Substitutions in a minibinder against archaeal ribonuclease P protein component 2

The target is ribonuclease P protein component 2 from Archaea.

Target sequence: MAKKPSKRLKPVLPSLKEKKRYLVFEIISKSKIKQAAKLPEIFLKAVKNFIGELGTAGMGFRYLKENYTADMQRGMIRVNHNYVNELKSSLALIKEIERQPAIVKSVGVSGIIKKAKQKYLKEGEK

Starting binder sequence: QSADEAIIEFAKSFQEARQSGKKSDFEALFKKYENNEDVKAFARRLKRRMGPNSKYKKLLEKFIQ

Predicted complex (target, then binder):
Amino acid sequence: MAKKPSKRLKPVLPSLKEKKRYLVFEIISKSKIKQAAKLPEIFLKAVKNFIGELGTAGMGFRYLKENYTADMQRGMIRVNHNYVNELKSSLALIKEIERQPAIVKSVGVSGIIKKAKQKYLKEGEK
Amino acid sequence: QSADEAIIEFAKSFQEARQSGKKSDFEALFKKYENNEDVKAFARRLKRRMGPNSKYKKLLEKFIQ
């Protein structure tokens, strides 16, 4: 008989619990990435190597594949607001992708997906 | 140096120290950032998120006080 009930700490305010951020990343590499669909696995592995698998539990990592732009090699990750720096740092630890040297740069972060797209994913003329 | 840049450099050096396993690498890293509150705040989050058996929890506690 060693069961210990788990007690929740004070409830977190709903607005803090639900806050999301949209991080736009860019991959800098000599050759274009051929298998962009594998990027979420690569990124999650980098995060788990840095903060541990348990440490990622509250991260809210969601790769938004529909926003990947092959020409710029930019994409978008949704993450909980309190994990932005952990994500940025973990991506910065990546040294290669598809067996070539690569840098994963964090281009910008926004709380609103439309603003992230307009500011960091659009390469409009003018 | 911006707060984001300091945090990223701390993370890179921390990961290098984990790979080397040398206590002196951690001591040098912590000395470099001992007065940087943005890095210390990041280190507090890192400590909270590490698994319960991680030896790095005690190491980070010394840094963040």
């Amino acid at each position: 008989m060693a069961k210990k009930p788990s007690k929740r700490l004070k409830p977190v305010l709903p607005s803090l619990k639900e806050k999301k951020r949209y991080l736009v990343f860019e991959i800098i590499s000599k050759s274009k990435i051929k298998q962009a669909a594998k990027l979420p696995e690569i990124f999650l592995k980098a995060v788990k190597n840095f903060i541990g698998e348990l440490g990622t539990a509250g991260m809210g990592f969601r790769y938004l594949k529909e926003n990947y732009t092959a020409d710029m090699q930019r994409g978008m990750i949704r993450v909980n607001h309190n994990y932005v720096n952990e994500l940025k740092s973990s991506l910065a630890l990546i040294k290669e992708i598809e067996r070539q040297p690569a840098i994963v740069k964090s281009v910008g972060v926004s709380g609103i997906i439309k603003k992230a797209k307009q500011k960091y994913l659009k390469e409009g003329e003018k | 140096q911006s707060a984001d840049e300091a945090i990223i450099e701390f993370a890179k050096s921390f990961q290098e120290a984990r790979q080397s396993g040398k206590k002196s690498d951690f001591e040098a890293l912590f000395k470099k950032y001992e007065n940087n509150e943005d890095v210390k705040a990041f280190a507090r989050r890192l400590k909270r998120r590490m698994g319960p058996n991680s030896k790095y929890k005690k190491l980070l506690e010394k840094f963040i006080q």

Nothing here has been tested at the bench: all structures and all effects on binding are computed predictions.

Round 1. For binding to the target, Q15->F is predicted to be strongly detrimental. In the parent sequence (the best design so far, here the starting one), Q15 of binder helix 1 lies against target L93. With phenylalanine, no reliable complex is obtained. An aromatic ring might seem a good partner for leucine, but this site may need a flexible, polar side chain. The substitution is dropped.

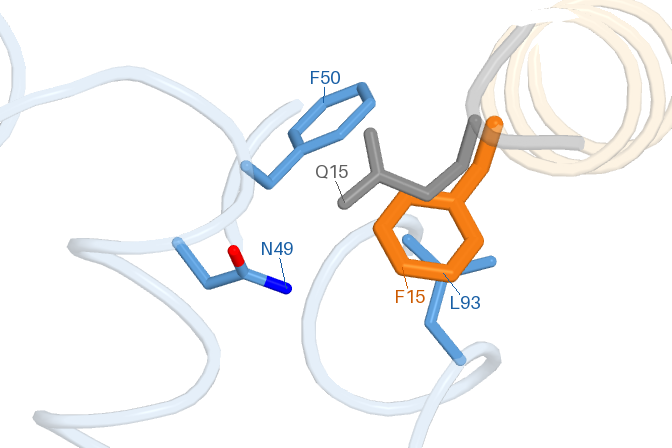
Q15->F near target N49, F50 and L93, with the old side chain in gray, the new one in orange and target residues in blue. Each close-up shows one of several predicted models, with close polar atoms joined by dashes; the description keeps to bonds found in a majority of the models.

Round 2. With P52->A, predicted affinity is essentially maintained. P52, in a binder loop, only grazes target L54, and alanine makes no lasting contact. The proline ring probably contributes little to the interface, and the parent sequence stands.

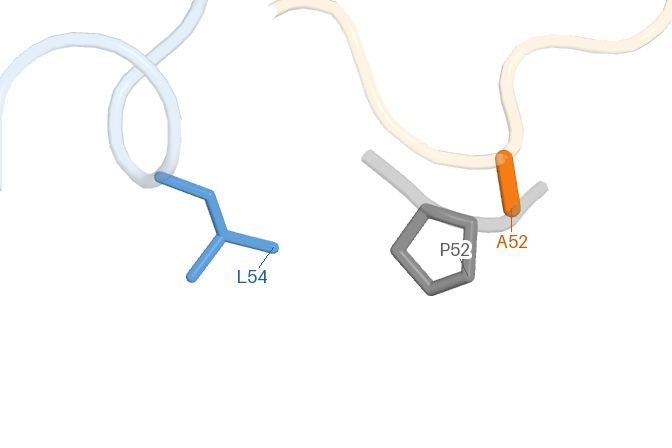
P52->A beside target L54.

Round 3. The model indicates that K12->F greatly weakens the interface. K12 in binder helix 1 rests on target A92 and L93, whereas the variant has no dependable binding arrangement. Lysine can lay its hydrocarbon stem on such residues while keeping its charge in water, which a rigid, uncharged ring cannot imitate. K12 is retained.

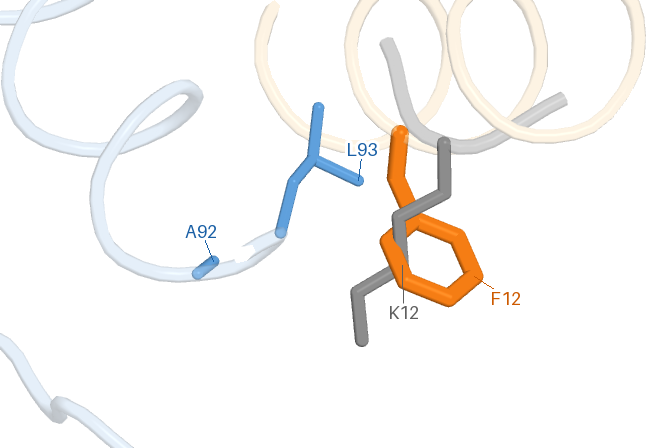
K12->F with target A92 and L93.

Round 4. If K12->M is applied, binding is expected to fall sharply. Methionine still meets target L93 but no longer reaches A92, a small change for so large a penalty. Since methionine is about as long and flexible as lysine, the missing positive charge may matter, although K12 shows no salt bridge to the target. The parent sequence is unchanged.

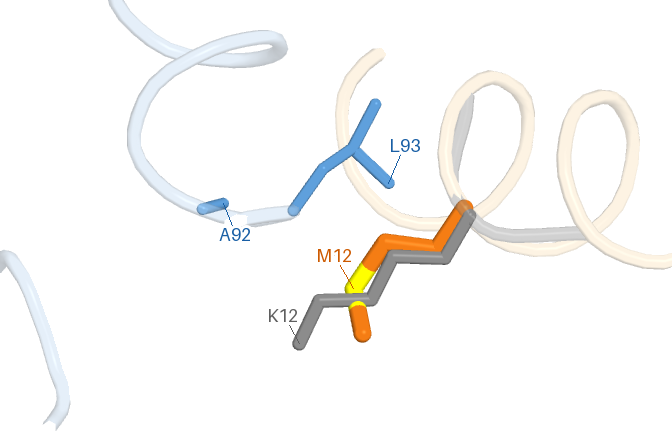
K12->M with target A92 and L93.

Round 5. In terms of predicted binding, A11->K is highly detrimental. The methyl group of A11, in binder helix 1, sits against target F50, and with lysine the binder cannot be placed with any certainty. A long, charged side chain probably has no room where the helix approaches the target so closely. Alanine stays.

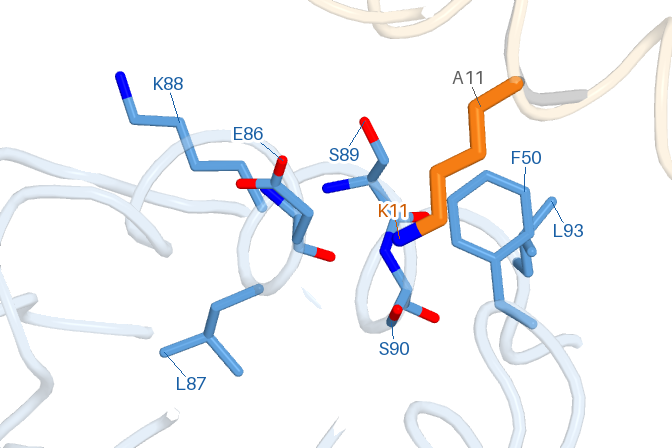
A11->K laid onto the parent's pose, near target F50, E86, S89 and L93.

Round 6. Computed affinity worsens greatly with R45->W. R45 in binder helix 3 forms a salt bridge with target E86, while tryptophan only brushes N82 and E86. The bulky indole appears poorly suited to this polar patch, giving up a polar interaction with almost no packing in return. It is not adopted.

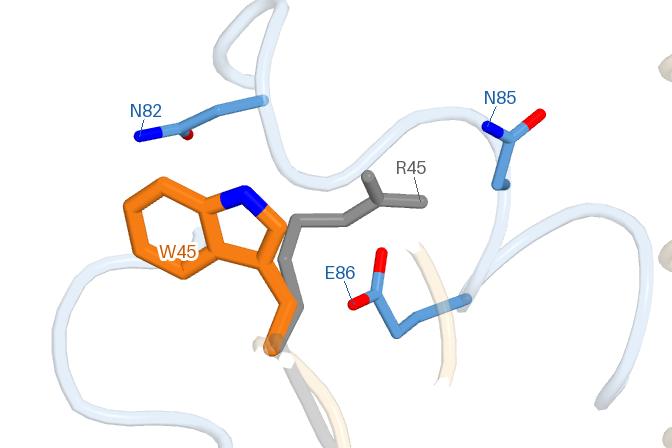
R45->W near target N82, N85 and E86.

Round 7. According to the model, F42->H weakens the interface. F42 in binder helix 3 lies against target F50, N85 and E86. Histidine keeps N85 and E86 but loses F50, and the salt bridge from binder R45 to target E86 also disappears. The smaller, more polar ring is presumably an inferior partner for the target's phenylalanine. F42 remains.

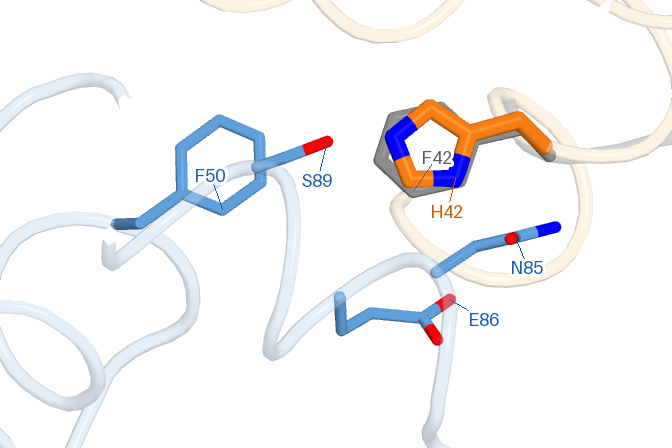
F42->H among target F50, N85, E86 and S89.

Round 8. Applying F42->Y is expected to reduce binding severely. In place of the phenylalanine contacts with target F50, N85 and E86, there is no credible docked structure. Tyrosine adds only a hydroxyl, which suggests that the ring tip occupies a tight space unable to accommodate a polar group. The substitution is discarded.

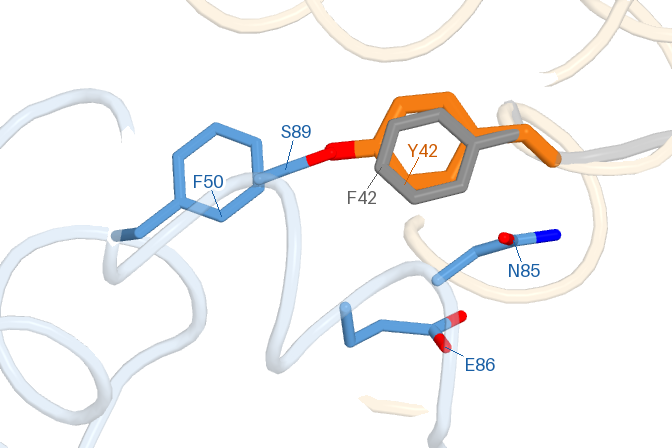
F42->Y laid onto the parent's pose, among target F50, N85, E86 and S89.

Round 9. For target binding, M50->Y is predicted to be strongly beneficial. M50, in the binder loop after helix 3, hardly reaches target I51. Tyrosine packs against I51 and hydrogen bonds to the backbone of target F50, so the gain plausibly comes from pairing a nonpolar ring with a polar tip. Elsewhere, binder R18 gains a hydrogen bond to the target N49 backbone, and binder L46 loses contact with I51. Binder R45 exchanges its E86 salt bridge for packing on target N82 and E86. This variant becomes the parent sequence.

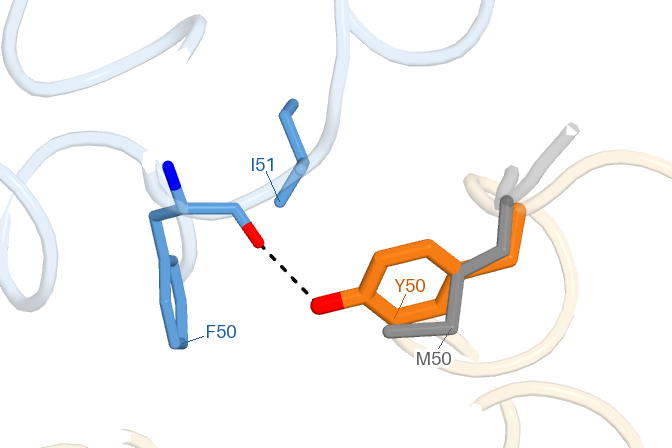
M50->Y with target F50 and I51.

Round 10. R48->K leaves predicted affinity about where it was. Neither side chain at this position in binder helix 3 makes persistent contact with the target, and the charge is conserved, so little effect is unsurprising. The parent sequence keeps R48.

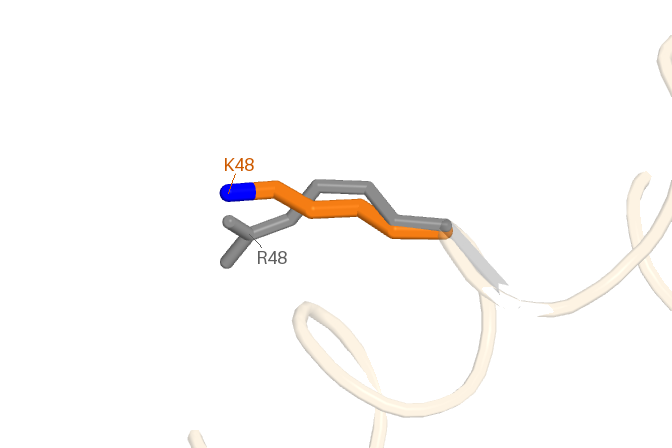
R48->K, with no target residue close enough to be drawn.

Round 11. The model finds that K12->R leaves the strength of the interface roughly intact. Arginine touches target L93 but not A92, just as methionine does in round 4, so losing A92 does not by itself explain that earlier penalty. The tolerated residues share a positive charge that methionine and phenylalanine lack, making charge the likelier requirement. With no clear gain, K12 stays.

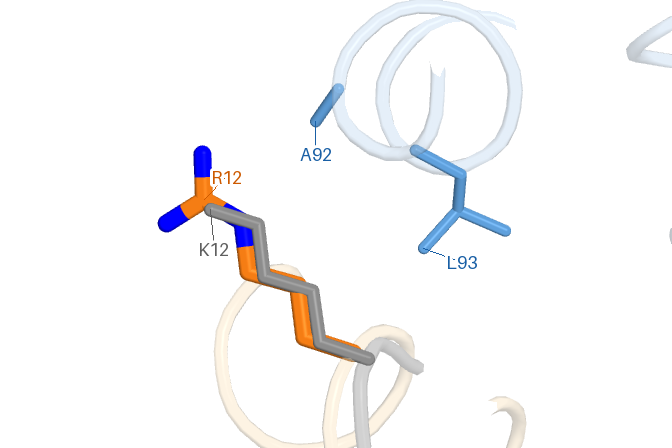
K12->R with target A92 and L93.

Round 12. If A11->M is introduced, predicted binding drops steeply. Alanine fits against target F50, but methionine yields no trustworthy complex. A nonpolar side chain thus fares as poorly as lysine, pointing to size as the main constraint. The substitution is not kept.

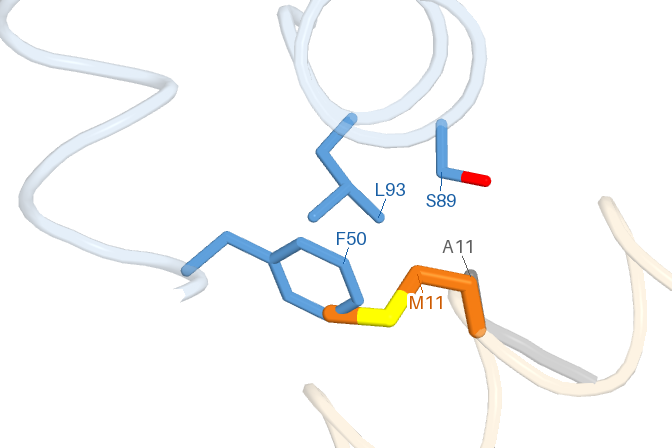
A11->M laid onto the parent's pose, near target F50, S89 and L93.

Round 13. As far as modelled binding goes, F42->V is very detrimental. Valine keeps target F50 but loses N85 and E86, and the binder shifts. Binder D4, I8 and A11 gain packing on target K88, A92 and L93, respectively, while binder R18 loses its hydrogen bonds to the N49 and F50 backbone and R45 leaves N82. Hydrophobicity alone appears insufficient, and the full phenyl ring may be needed to seat the binder. F42 is retained.

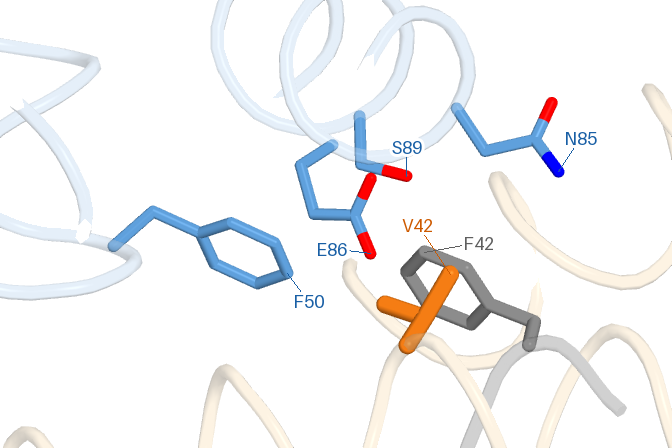
F42->V among target F50, N85, E86 and S89.

Round 14. Computed affinity is largely maintained with R18->K. R18 in binder helix 1 hydrogen bonds to the backbone of target N49 and F50. Lysine keeps the bond to F50, and binder Q15 takes over the one to N49, which may compensate. Either basic side chain seems able to serve as a donor here. The parent sequence is unchanged.

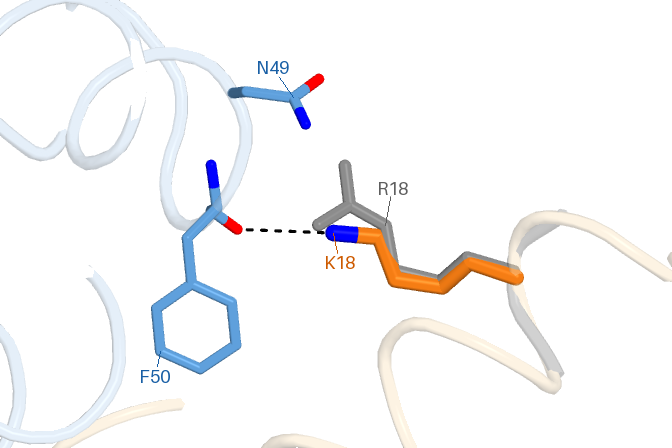
R18->K with target N49 and F50.

Round 15. In the model, R49->W weakens the interface substantially. R49 in binder helix 3 packs on target I51, Y83 and E86, forms a salt bridge with E86, and hydrogen bonds to Y83 and the N82 backbone, while its own backbone bonds to that of G55. Tryptophan packs on I51, G55 and Y83 but makes none of these polar interactions. Binder R45 regains its E86 salt bridge in place of packing, but binder R18 loses its bond to target F50 and binder Y50 comes away from I51. Bulk apparently cannot replace the arginine's polar network, and R49 stays.

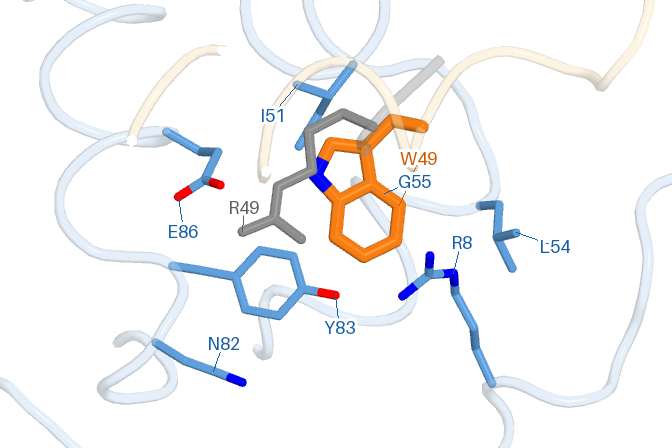
R49->W near target I51, G55, N82, Y83 and E86.

Round 16. If Q15->I is made, binding is expected to decline greatly. Glutamine rests on target L93, whereas isoleucine, like phenylalanine, gives no convincing bound structure. Both hydrophobic replacements remove the amide and add bulk near the backbone, and either change could be responsible. Q15 is kept.

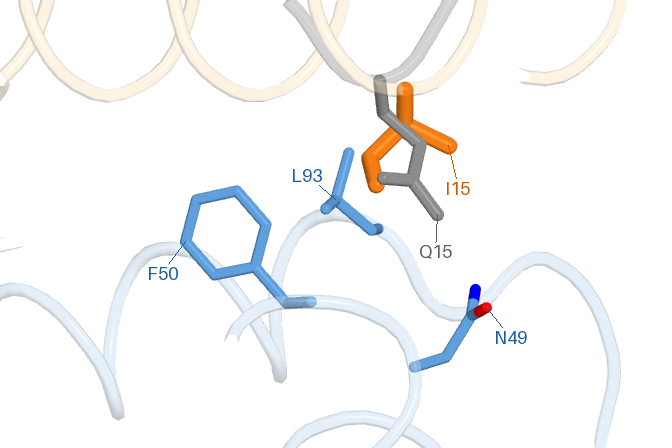
Q15->I near target N49, F50 and L93.

Round 17. For binding to the target, R45->S is predicted to be beneficial. In the parent sequence, R45 packs on target N82 and E86 and hydrogen bonds to the N82 backbone. Serine gives up those contacts and hydrogen bonds directly to E86. Because binder R49 already pairs with that glutamate, a small neutral donor may suit the site better than a neighboring positive charge, and the tryptophan result also argues against bulk. This variant, carrying Y50 and S45, becomes the parent sequence.

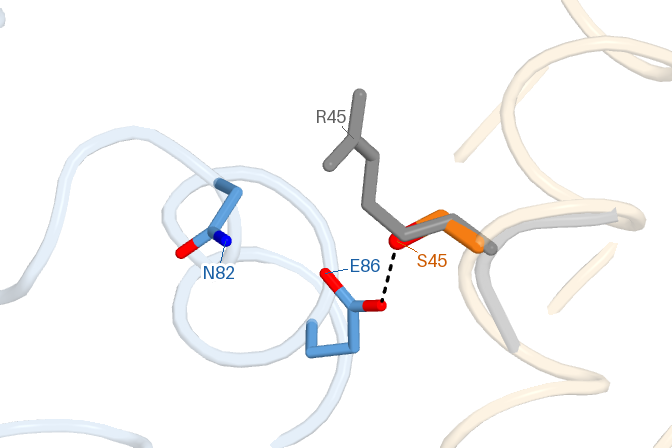
R45->S with target N82 and E86.

Round 18. Predicted affinity worsens markedly with L46->F. L46 in binder helix 3 lies against target F50, and phenylalanine keeps that contact while adding I51. The contacts do not account for the decline, though the larger ring may crowd neighboring side chains. Leucine is retained.

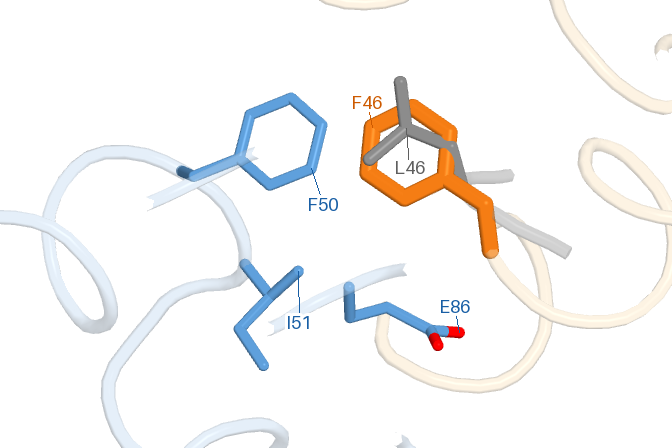
L46->F near target F50, I51 and E86.

Round 19. The model suggests that I8->L leaves the interface about as strong as before. I8 in binder helix 1 only skims target S89 and A92. Leucine settles against K88 and S89, but binder K12 loses its packing on A92 and L93, so gains and losses may cancel. The parent sequence stands.

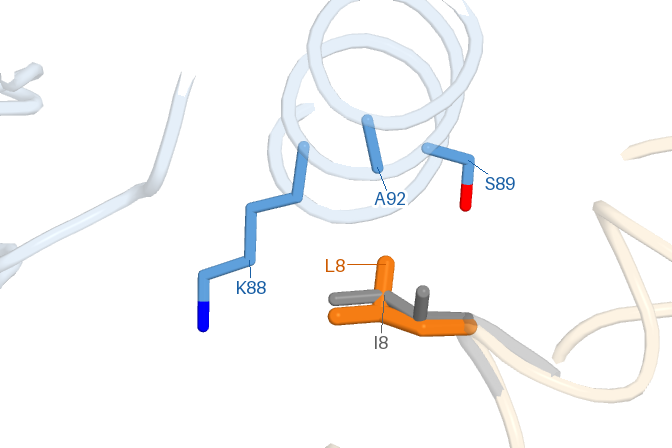
I8->L near target K88, S89 and A92.

The best design overall is the round 17 variant, which differs from the start by R45->S/M50->Y. It is predicted to bind far better than the starting design, and its interface is modelled with confidence.

Final binder sequence: QSADEAIIEFAKSFQEARQSGKKSDFEALFKKYENNEDVKAFARSLKRRYGPNSKYKKLLEKFIQ

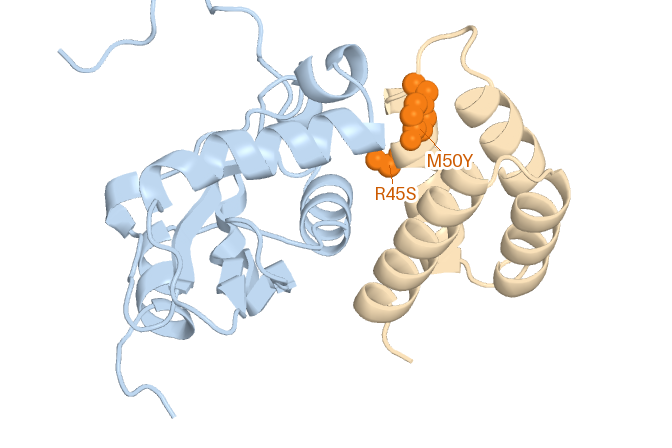
The final complex, with the target in pale blue, the binder in pale orange and the side chains that differ from the start as orange spheres.

The predictions favor a closely fitted nonpolar center around target F50 and I51. On the binder, this means a small alanine at 11, phenylalanine at 42, leucine at 46 and tyrosine at 50, which both packs on I51 and bonds to the F50 backbone. At the polar patch around target N82, Y83 and E86, they favor arginine at binder position 49 and a small hydrogen bond donor, serine, at 45. Along binder helix 1, glutamine is preferred at 15, while lysine or arginine serves at both 12 and 18. Binder D4 forms a salt bridge with target K88 and I7 packs on target N85, but neither is tested by substitution. Binder positions 8, 48 and 52 tolerate the modest changes tried.

The predictions disfavor larger side chains at binder positions 11 and 46, hydrophobic replacements at 12 and 15, tryptophan at 45 or 49, and histidine, tyrosine or valine at 42. On this surface, added bulk is predicted to help only at loop position 50, where the new side chain supplies both packing and a hydrogen bond.